Scientist: The binder covers a patch of loops and helices on a bacterial DUF488 domain-containing protein, where arginines and lysines lie beside tryptophans.

The target is: MDKTIPPHHVRIKRAYEPPAAEDGARILIDRLWPRGVKKEALALTEWTKALAPSTELRQWFNHDPALWDEFRRRYAAELRAQRPAFDALRERARHGVVTLVYSAHDETVNNAVAMRGFLLQRGGLDG

The starting minibinder is: MSEVDRLLSAIRPELDRLLEKYGVPESDHERALEEFREAMLGLEGDDFTQDVAIDQFEDHAMHWR

Predicted complex (target, then binder):
């Protein structure tokens, strides 16, 4: 229930990289489908738009590293309003490997990196 | 009639506005709409709302050749 998730259970992968068996459950957490990618190429387990940052938050953040701390705080607040979806993802990650699929070009400050942090931290969205 | 066709018809004024906003040549408008329609049909599912479809089309128009 409150058992921590092993860090290797949560992978992050750009939508434009090929799927691999070690990806486990592949979850797209973007609001928009990646441009030019066919559905079969993504090999998704689920497209969970409820876990994506809102359009307003995404546009405000625009991957600006100066806004990273505040983005994470605001994204966590949005996810608390989607707690059943977040808890379902957390439970899946507790029992097996999940790969958070994202399309952003910035691989260091993006929604998938933030989500991995929320999944791995002991307090979840409240820590 | 597909759910995609119903959706695109309902938001067609916004799609036309976005084509103009991003400078898609008028000679390309029909092709841009049809390519988007085909992409949407490939993604048909319960999660598409009008506002998501409009956002998706804005990305399409913004990156049109």
């Amino acid at each position: 229930m409150d058992k921590t998730i092993p860090p290797h259970h949560v992978r992050i992968k750009r939508a434009y990289e090929p799927p691999a068996a070690e990806d486990g459950a592949r979850i797209l957490i973007d609001r928009l489908w990646p441009r030019g990618v066919k559905k079969e190429a993504l090999a998704l387990t689920e497209w969970t738009k409820a876990l994506a940052p809102s359009t307003e938050l995404r546009q405000w953040f625009n991957h600006d590293p100066a806004l990273w701390d505040e983005f994470r705080r605001r994204y966590a607040a949005e996810l608390r309003a989607q707690r059943p979806a977040f808890d379902a993802l957390r439970e899946r990650a507790r029992h097996g490997v999940v790969t958070l699929v994202y399309s952003a070009h910035d691989e260091t400050v993006n929604n998938a990196v933030a989500m991995r942090g929320f999944l791995l931290q002991r307090g979840g969205l409240d820590g | 009639m597909s759910e995609v066709d119903r959706l695109l018809s309902a938001i067609r004024p916004e799609l036309d506005r976005l084509l103009e906003k991003y400078g898609v040549p008028e000679s390309d408008h029909e092709r841009a709409l049809e390519e988007f329609r085909e992409a949407m049909l490939g993604l048909e599912g319960d999660d598409f709302t009008q506002d998501v479809a409009i956002d998706q089309f804005e990305d399409h128009a913004m990156h049109w050749r």

How are its variants compared?

Colleague: Each round edits the best binder so far, which we call the reference. All structures, and all gains, losses and ties in binding, are computed rather than measured.

Scientist: Binder Asp51, in helix 3, only grazes target Arg31. Does p.Asp51Gln compromise recognition of the target?

Colleague: No, predicted recognition is about the same, and the reference stays. Gln51 has no lasting partner. Binder Phe48 and Val52 gain packing against target Trp33 and Lys49 respectively, while binder His63 loses target Arg35, so the changes may cancel.

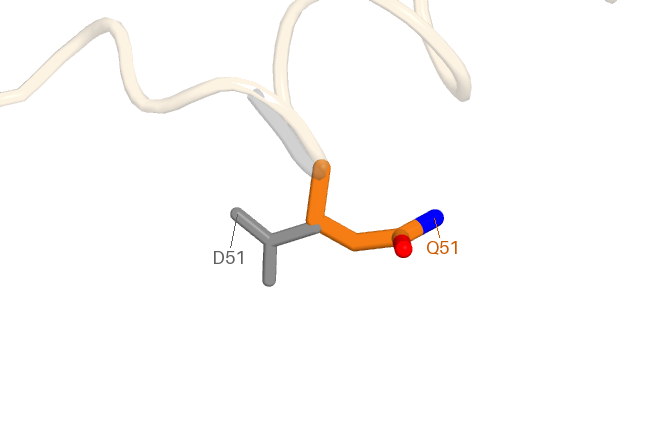
The p.Asp51Gln site, with the old side chain gray and the new one orange; target residues, blue in other close-ups, are too distant to appear. Dashes in these pictures mark polar contacts in a single prediction; the text counts only contacts that most of the models share.

Scientist: Binder Phe48, in a loop, rests against target Trp47. Would p.Phe48Pro + p.Asp51Glu bind less well than the reference?

Colleague: Yes, it is predicted to bind less well, with no reliable placement on the target. Losing the aromatic contact is a plausible cause, though both edits come together.

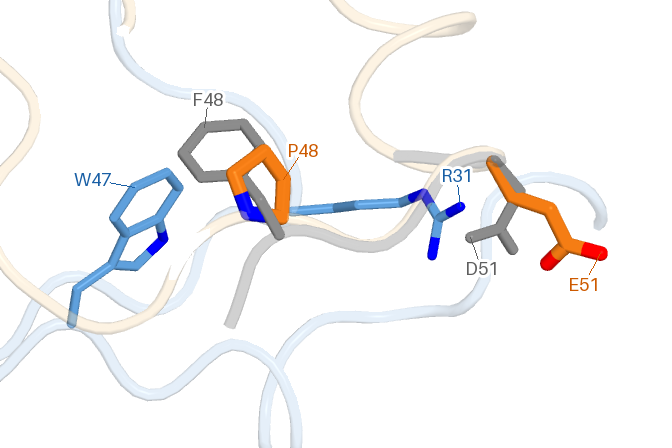
The p.Phe48Pro + p.Asp51Glu sites with target Arg31 and Trp47.

Scientist: Binder Leu43, in helix 2, lies against target Trp33 and Lys39. Does p.Leu43Tyr + p.Asp51Pro make the binder less effective?

Colleague: Yes, less effective in the prediction, and its position is uncertain. Tyrosine may crowd the contact, proline may disturb helix 3, or both.

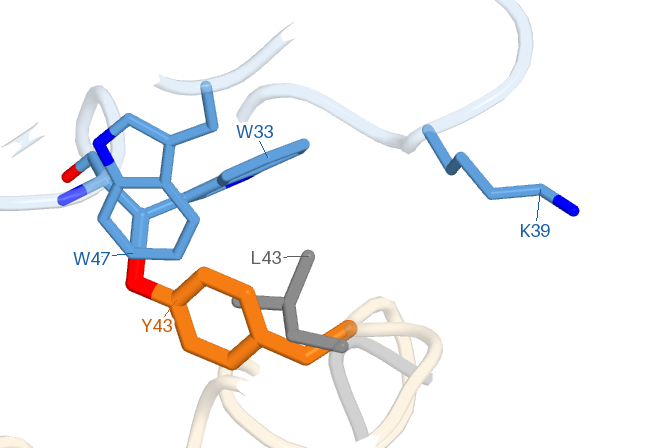
The p.Leu43Tyr site with target Trp33, Lys39 and Trp47.

Scientist: Binder Asp55, in helix 3, forms a salt bridge with target Arg31. Could p.Asp55Ser boost binding?

Colleague: No, it is expected to reduce binding, and no dependable complex emerges. Serine is short and neutral, so it presumably cannot replace that charge pairing.

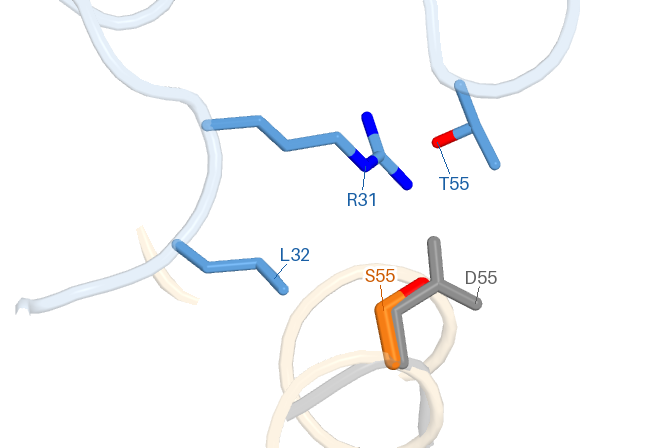
The p.Asp55Ser site with target Arg31, Leu32 and Thr55.

Scientist: Binder loop residue Glu44 brushes target Lys39. Binder Gln56, in helix 3, fits against target Leu32 and Trp33 and hydrogen-bonds to the latter's backbone. Does p.Glu44Tyr + p.Gln56Phe compromise recognition?

Colleague: Yes, predicted recognition suffers badly, leaving the contacts unresolved. Phenylalanine's side chain cannot make that hydrogen bond, which may matter, but neither edit is isolated.

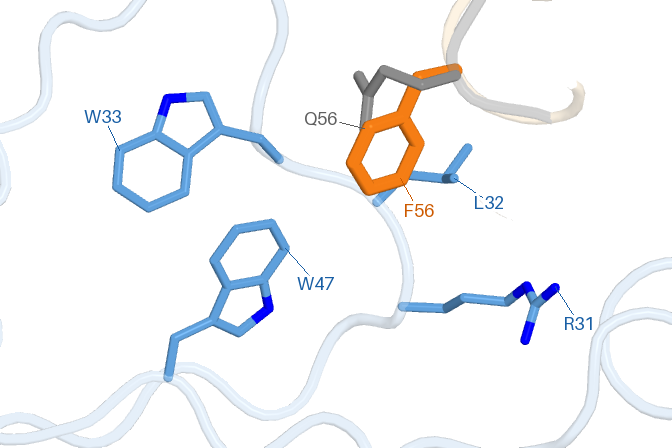
The p.Gln56Phe site with target Arg31, Leu32, Trp33 and Trp47.

Scientist: Back at binder Asp51, on the fringe of target Arg31, would p.Asp51Glu alone bind less well than the reference?

Colleague: No, about as well by computation, so it is not kept. Glu51 still only skims Arg31, while binder Val52 gains packing against target Lys49. This points to p.Phe48Pro as the likely liability in the earlier pair.

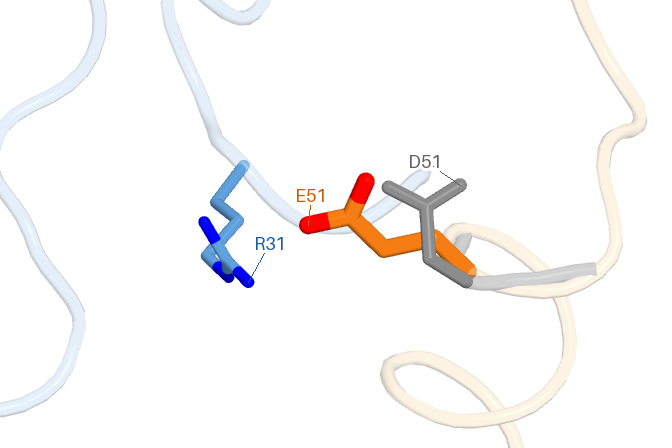
The p.Asp51Glu site with target Arg31.

Scientist: Binder Gln56 reaches the backbone of target Trp33, and binder Asp59, a turn along, pairs with target Arg35. Does p.Gln56Asp + p.Asp59Trp render the binder less effective?

Colleague: Yes, it is predicted to be far less effective, with no trustworthy pose. Aspartate may be too short to reach the backbone, and tryptophan removes a charge facing Arg35. Either could be responsible.

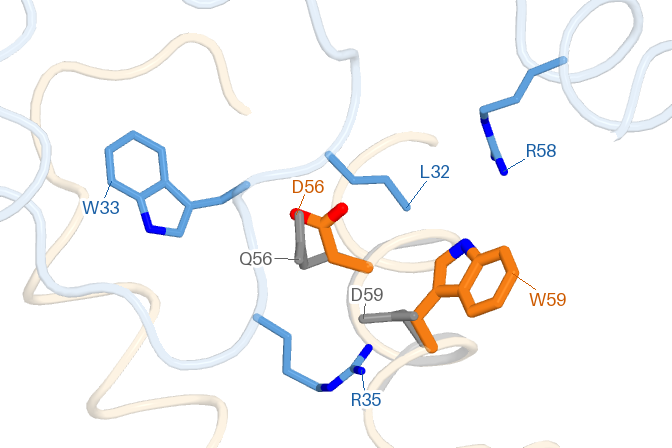
The p.Gln56Asp + p.Asp59Trp sites with target Leu32, Trp33, Arg35 and Arg58.

Scientist: Could p.Leu43Val, shortening the side chain that meets target Trp33 and Lys39, strengthen binding?

Colleague: No, modelled binding weakens and the placement becomes doubtful. Valine is still hydrophobic, but it may lack the reach, and it suits helices less well than leucine.

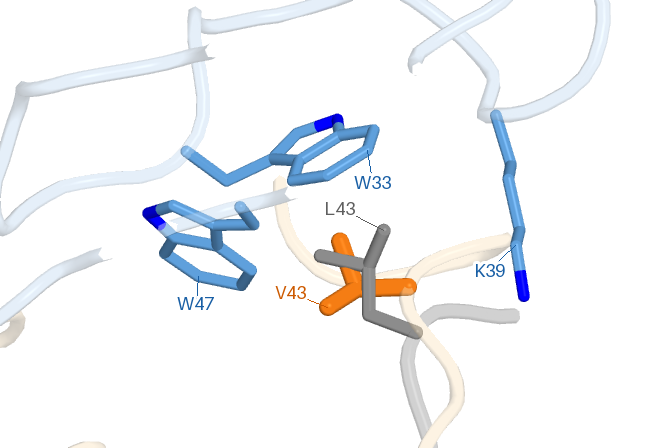
The p.Leu43Val site with target Trp33, Lys39 and Trp47.

Scientist: Binder Val52, in helix 3, makes only glancing contact with target Arg31, Leu32 and Lys49. Does p.Val52Asp compromise recognition?

Colleague: No, predicted recognition improves, and this becomes the reference. Asp52 forms salt bridges with Arg31 and Lys49 and leans on the lysine, which also gains a hydrogen bond to the backbone of binder Asp47. A negative charge probably suits the space between these positive groups.

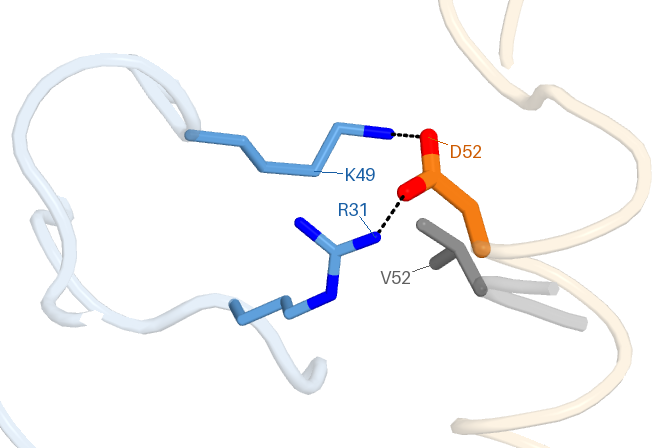
The p.Val52Asp site with target Arg31 and Lys49.

Scientist: Binder Leu43 now rests only against target Trp33. Would p.Leu43Tyr by itself bind less well than this reference?

Colleague: Yes, less well according to the prediction, which settles on no clear pose. Tyrosine is thus unfavorable even without the proline, perhaps because its ring is too bulky.

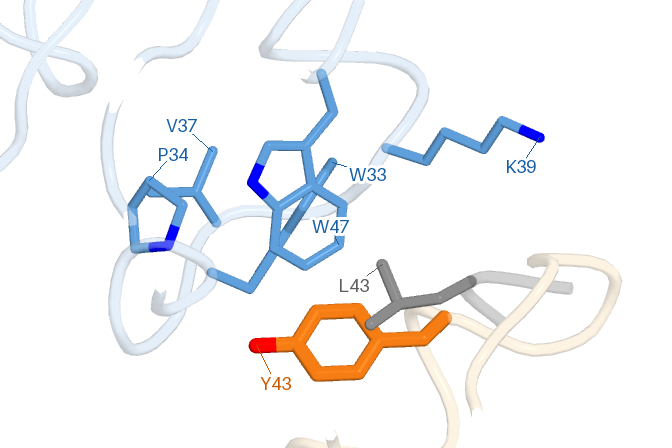
The p.Leu43Tyr site with target Trp33, Pro34, Val37, Lys39 and Trp47.

Scientist: Binder Gln56 still touches target Leu32 and Trp33 and bonds to the backbone there. Does p.Gln56Tyr make the binder less effective?

Colleague: Yes, computed binding falls sharply, and the new contacts cannot be assigned. This single edit suggests that a large ring cannot stand in for a slender polar side chain at that backbone.

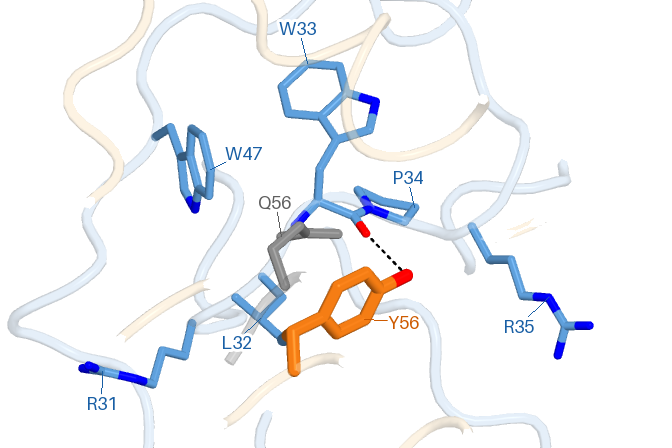
The p.Gln56Tyr site with target residues including Leu32, Trp33 and Arg35.

Scientist: Binder Asp46, in the loop, has no consistent target contact. Could p.Asp46Tyr boost binding?

Colleague: Yes, the predicted boost is large, and the edit joins the reference. Tyr46 nestles against target Trp33, Lys39 and Trp47, and the backbone of binder Glu44 gains a hydrogen bond to Lys39. The ring likely covers nonpolar surface and steadies the loop.

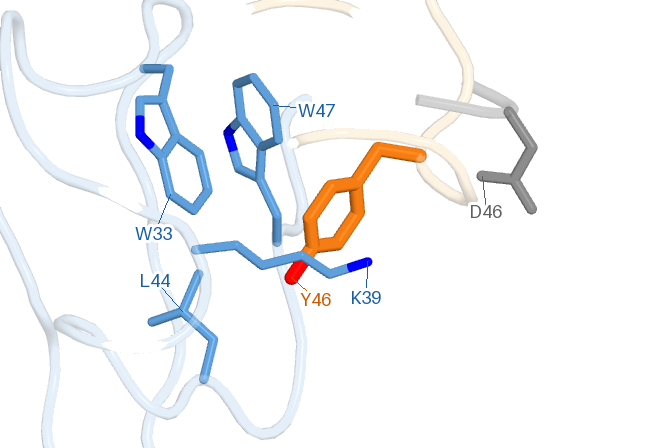
The p.Asp46Tyr site with target Trp33, Lys39, Leu44 and Trp47.

Scientist: Binder Ala39, in helix 2, has no regular partner, while Tyr46 has those new contacts. Does p.Ala39Met + p.Tyr46Glu compromise recognition?

Colleague: No, modelled recognition is essentially unaffected, and the reference stands. Binder Met39 finds no partner either. Glu46 loses target Trp33 but still lies against Lys39 and Trp47, and a new salt bridge to Lys39 may compensate.

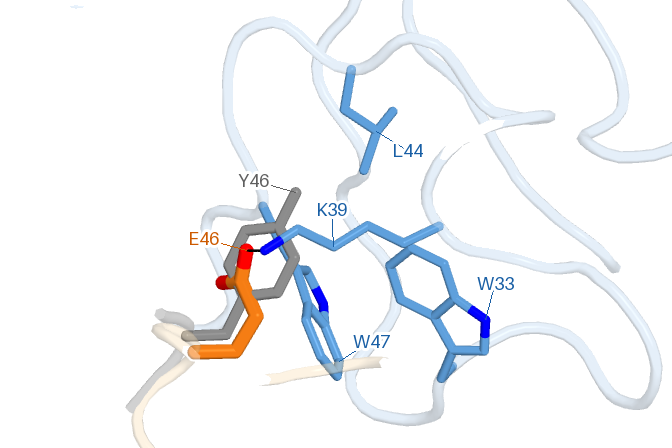
The p.Tyr46Glu site with target Trp33, Lys39, Leu44 and Trp47.

Scientist: Binder Asp52 bridges target Arg31 and Lys49, and Tyr46 meets the target's tryptophans and Lys39. Would p.Tyr46Glu + p.Asp52Glu bind less well than the reference?

Colleague: No, it is expected to bind about as well, so neither edit is adopted here. Glu46 repeats its contacts with Lys39 and Trp47. Glu52 loses the bridge to Arg31 but pairs with Lys49 and lies along it, so the trades may balance.

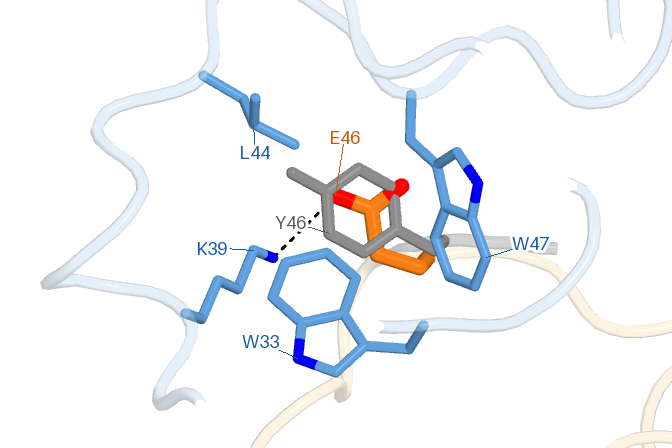
The p.Tyr46Glu site of this pair, with target Trp33, Lys39, Leu44 and Trp47.

Scientist: Binder Arg17, in helix 1, makes no sustained target contact, and Asp52 retains its bridges. Does p.Arg17Ala + p.Asp52Glu render the binder less effective?

Colleague: No, it is predicted to be more effective, and both edits enter the reference. Ala17 has no steady partner, and Glu52 again engages target Lys49 without bridging to Arg31. The contacts do not explain the gain. Removing a positive charge might help near this basic surface, but neither edit can be credited alone.

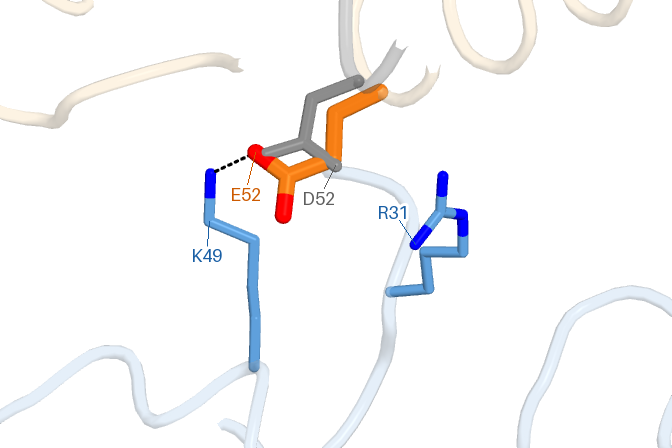
The p.Asp52Glu site with target Arg31 and Lys49.

Scientist: Could p.Gln56Glu, charging the side chain that meets target Leu32, Trp33 and its backbone, improve binding?

Colleague: No, predicted binding stays level, and glutamine remains. Glu56 loses the packing against Trp33 but keeps Leu32 and the backbone hydrogen bond. Its matching length and hydrogen-bonding ability probably explain the tolerance.

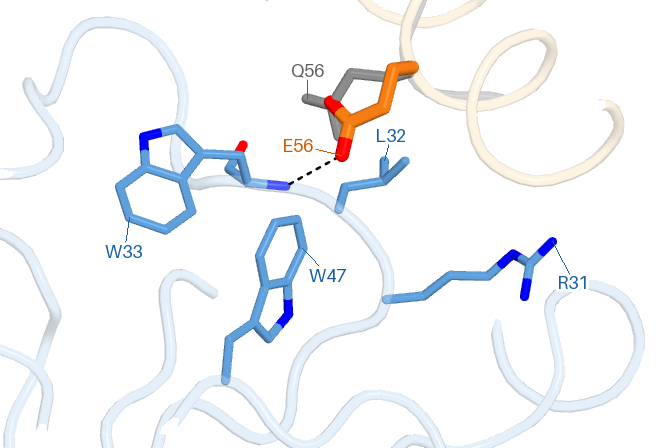
The p.Gln56Glu site with target Arg31, Leu32, Trp33 and Trp47.

Scientist: Binder Leu43 still sits against target Trp33. Does p.Leu43Phe compromise recognition?

Colleague: Yes, severely in the prediction, with no credible bound arrangement. Taken with valine and tyrosine, this suggests that leucine's shape matters beyond its hydrophobicity.

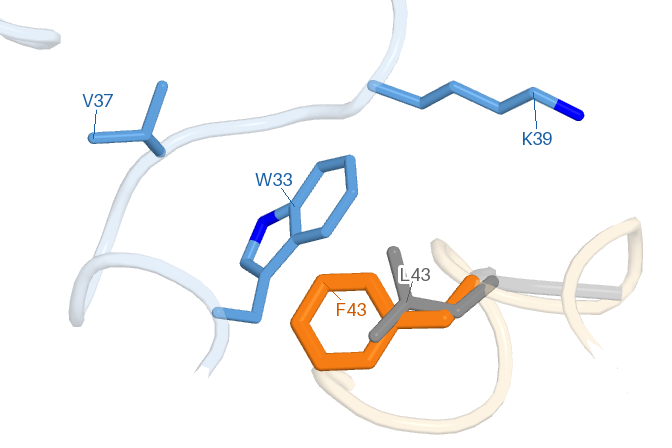
The p.Leu43Phe site with target Trp33, Val37 and Lys39.

Scientist: Which design comes out best overall?

Colleague: The one carrying p.Arg17Ala + p.Asp46Tyr + p.Val52Glu relative to the start. It is predicted to bind far better than the start, with a confidently modelled interface.

Its sequence is: MSEVDRLLSAIRPELDALLEKYGVPESDHERALEEFREAMLGLEGYDFTQDEAIDQFEDHAMHWR

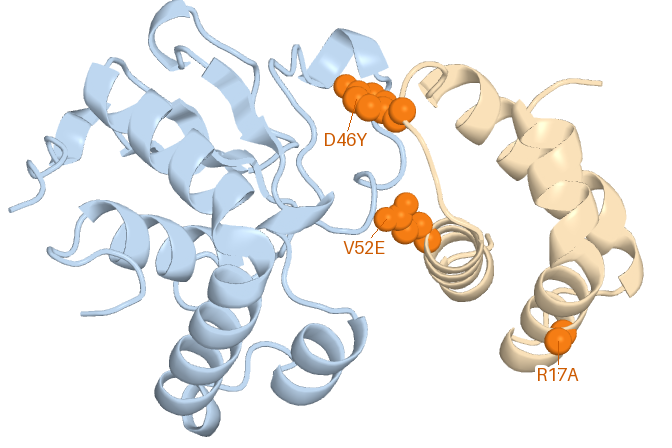
The whole final complex, with the target pale blue, the binder pale orange and side chains that differ from the start as orange spheres.

Scientist: What does this target want from a binder, then?

Colleague: The predictions favor an acidic face on helix 3: binder Glu52 against target Lys49, Asp55 against target Arg31 and Thr55, and Asp59, alongside His63, against target Arg35. Aspartate also serves at binder position 52. Position 56 favors glutamine or glutamate, both long enough to bond to the backbone of target Trp33.

Around the target's tryptophans, they favor binder Leu43 on Trp33, Phe48 on Trp47, and a side chain at 46 that reaches Trp47 and Lys39. Tyrosine does so, and glutamate appears comparable in paired edits. The binder's loop backbone adds hydrogen bonds to target Lys39 and Lys49.

Binder position 51 accepts glutamine or glutamate without predicted gain. The predictions argue against valine or aromatic rings at 43, serine at 55 and a large ring at 56, and probably proline at 48. Tyrosine at 44, proline at 51, aspartate at 56 and tryptophan at 59 remain suspect, having appeared only in pairs predicted to bind worse.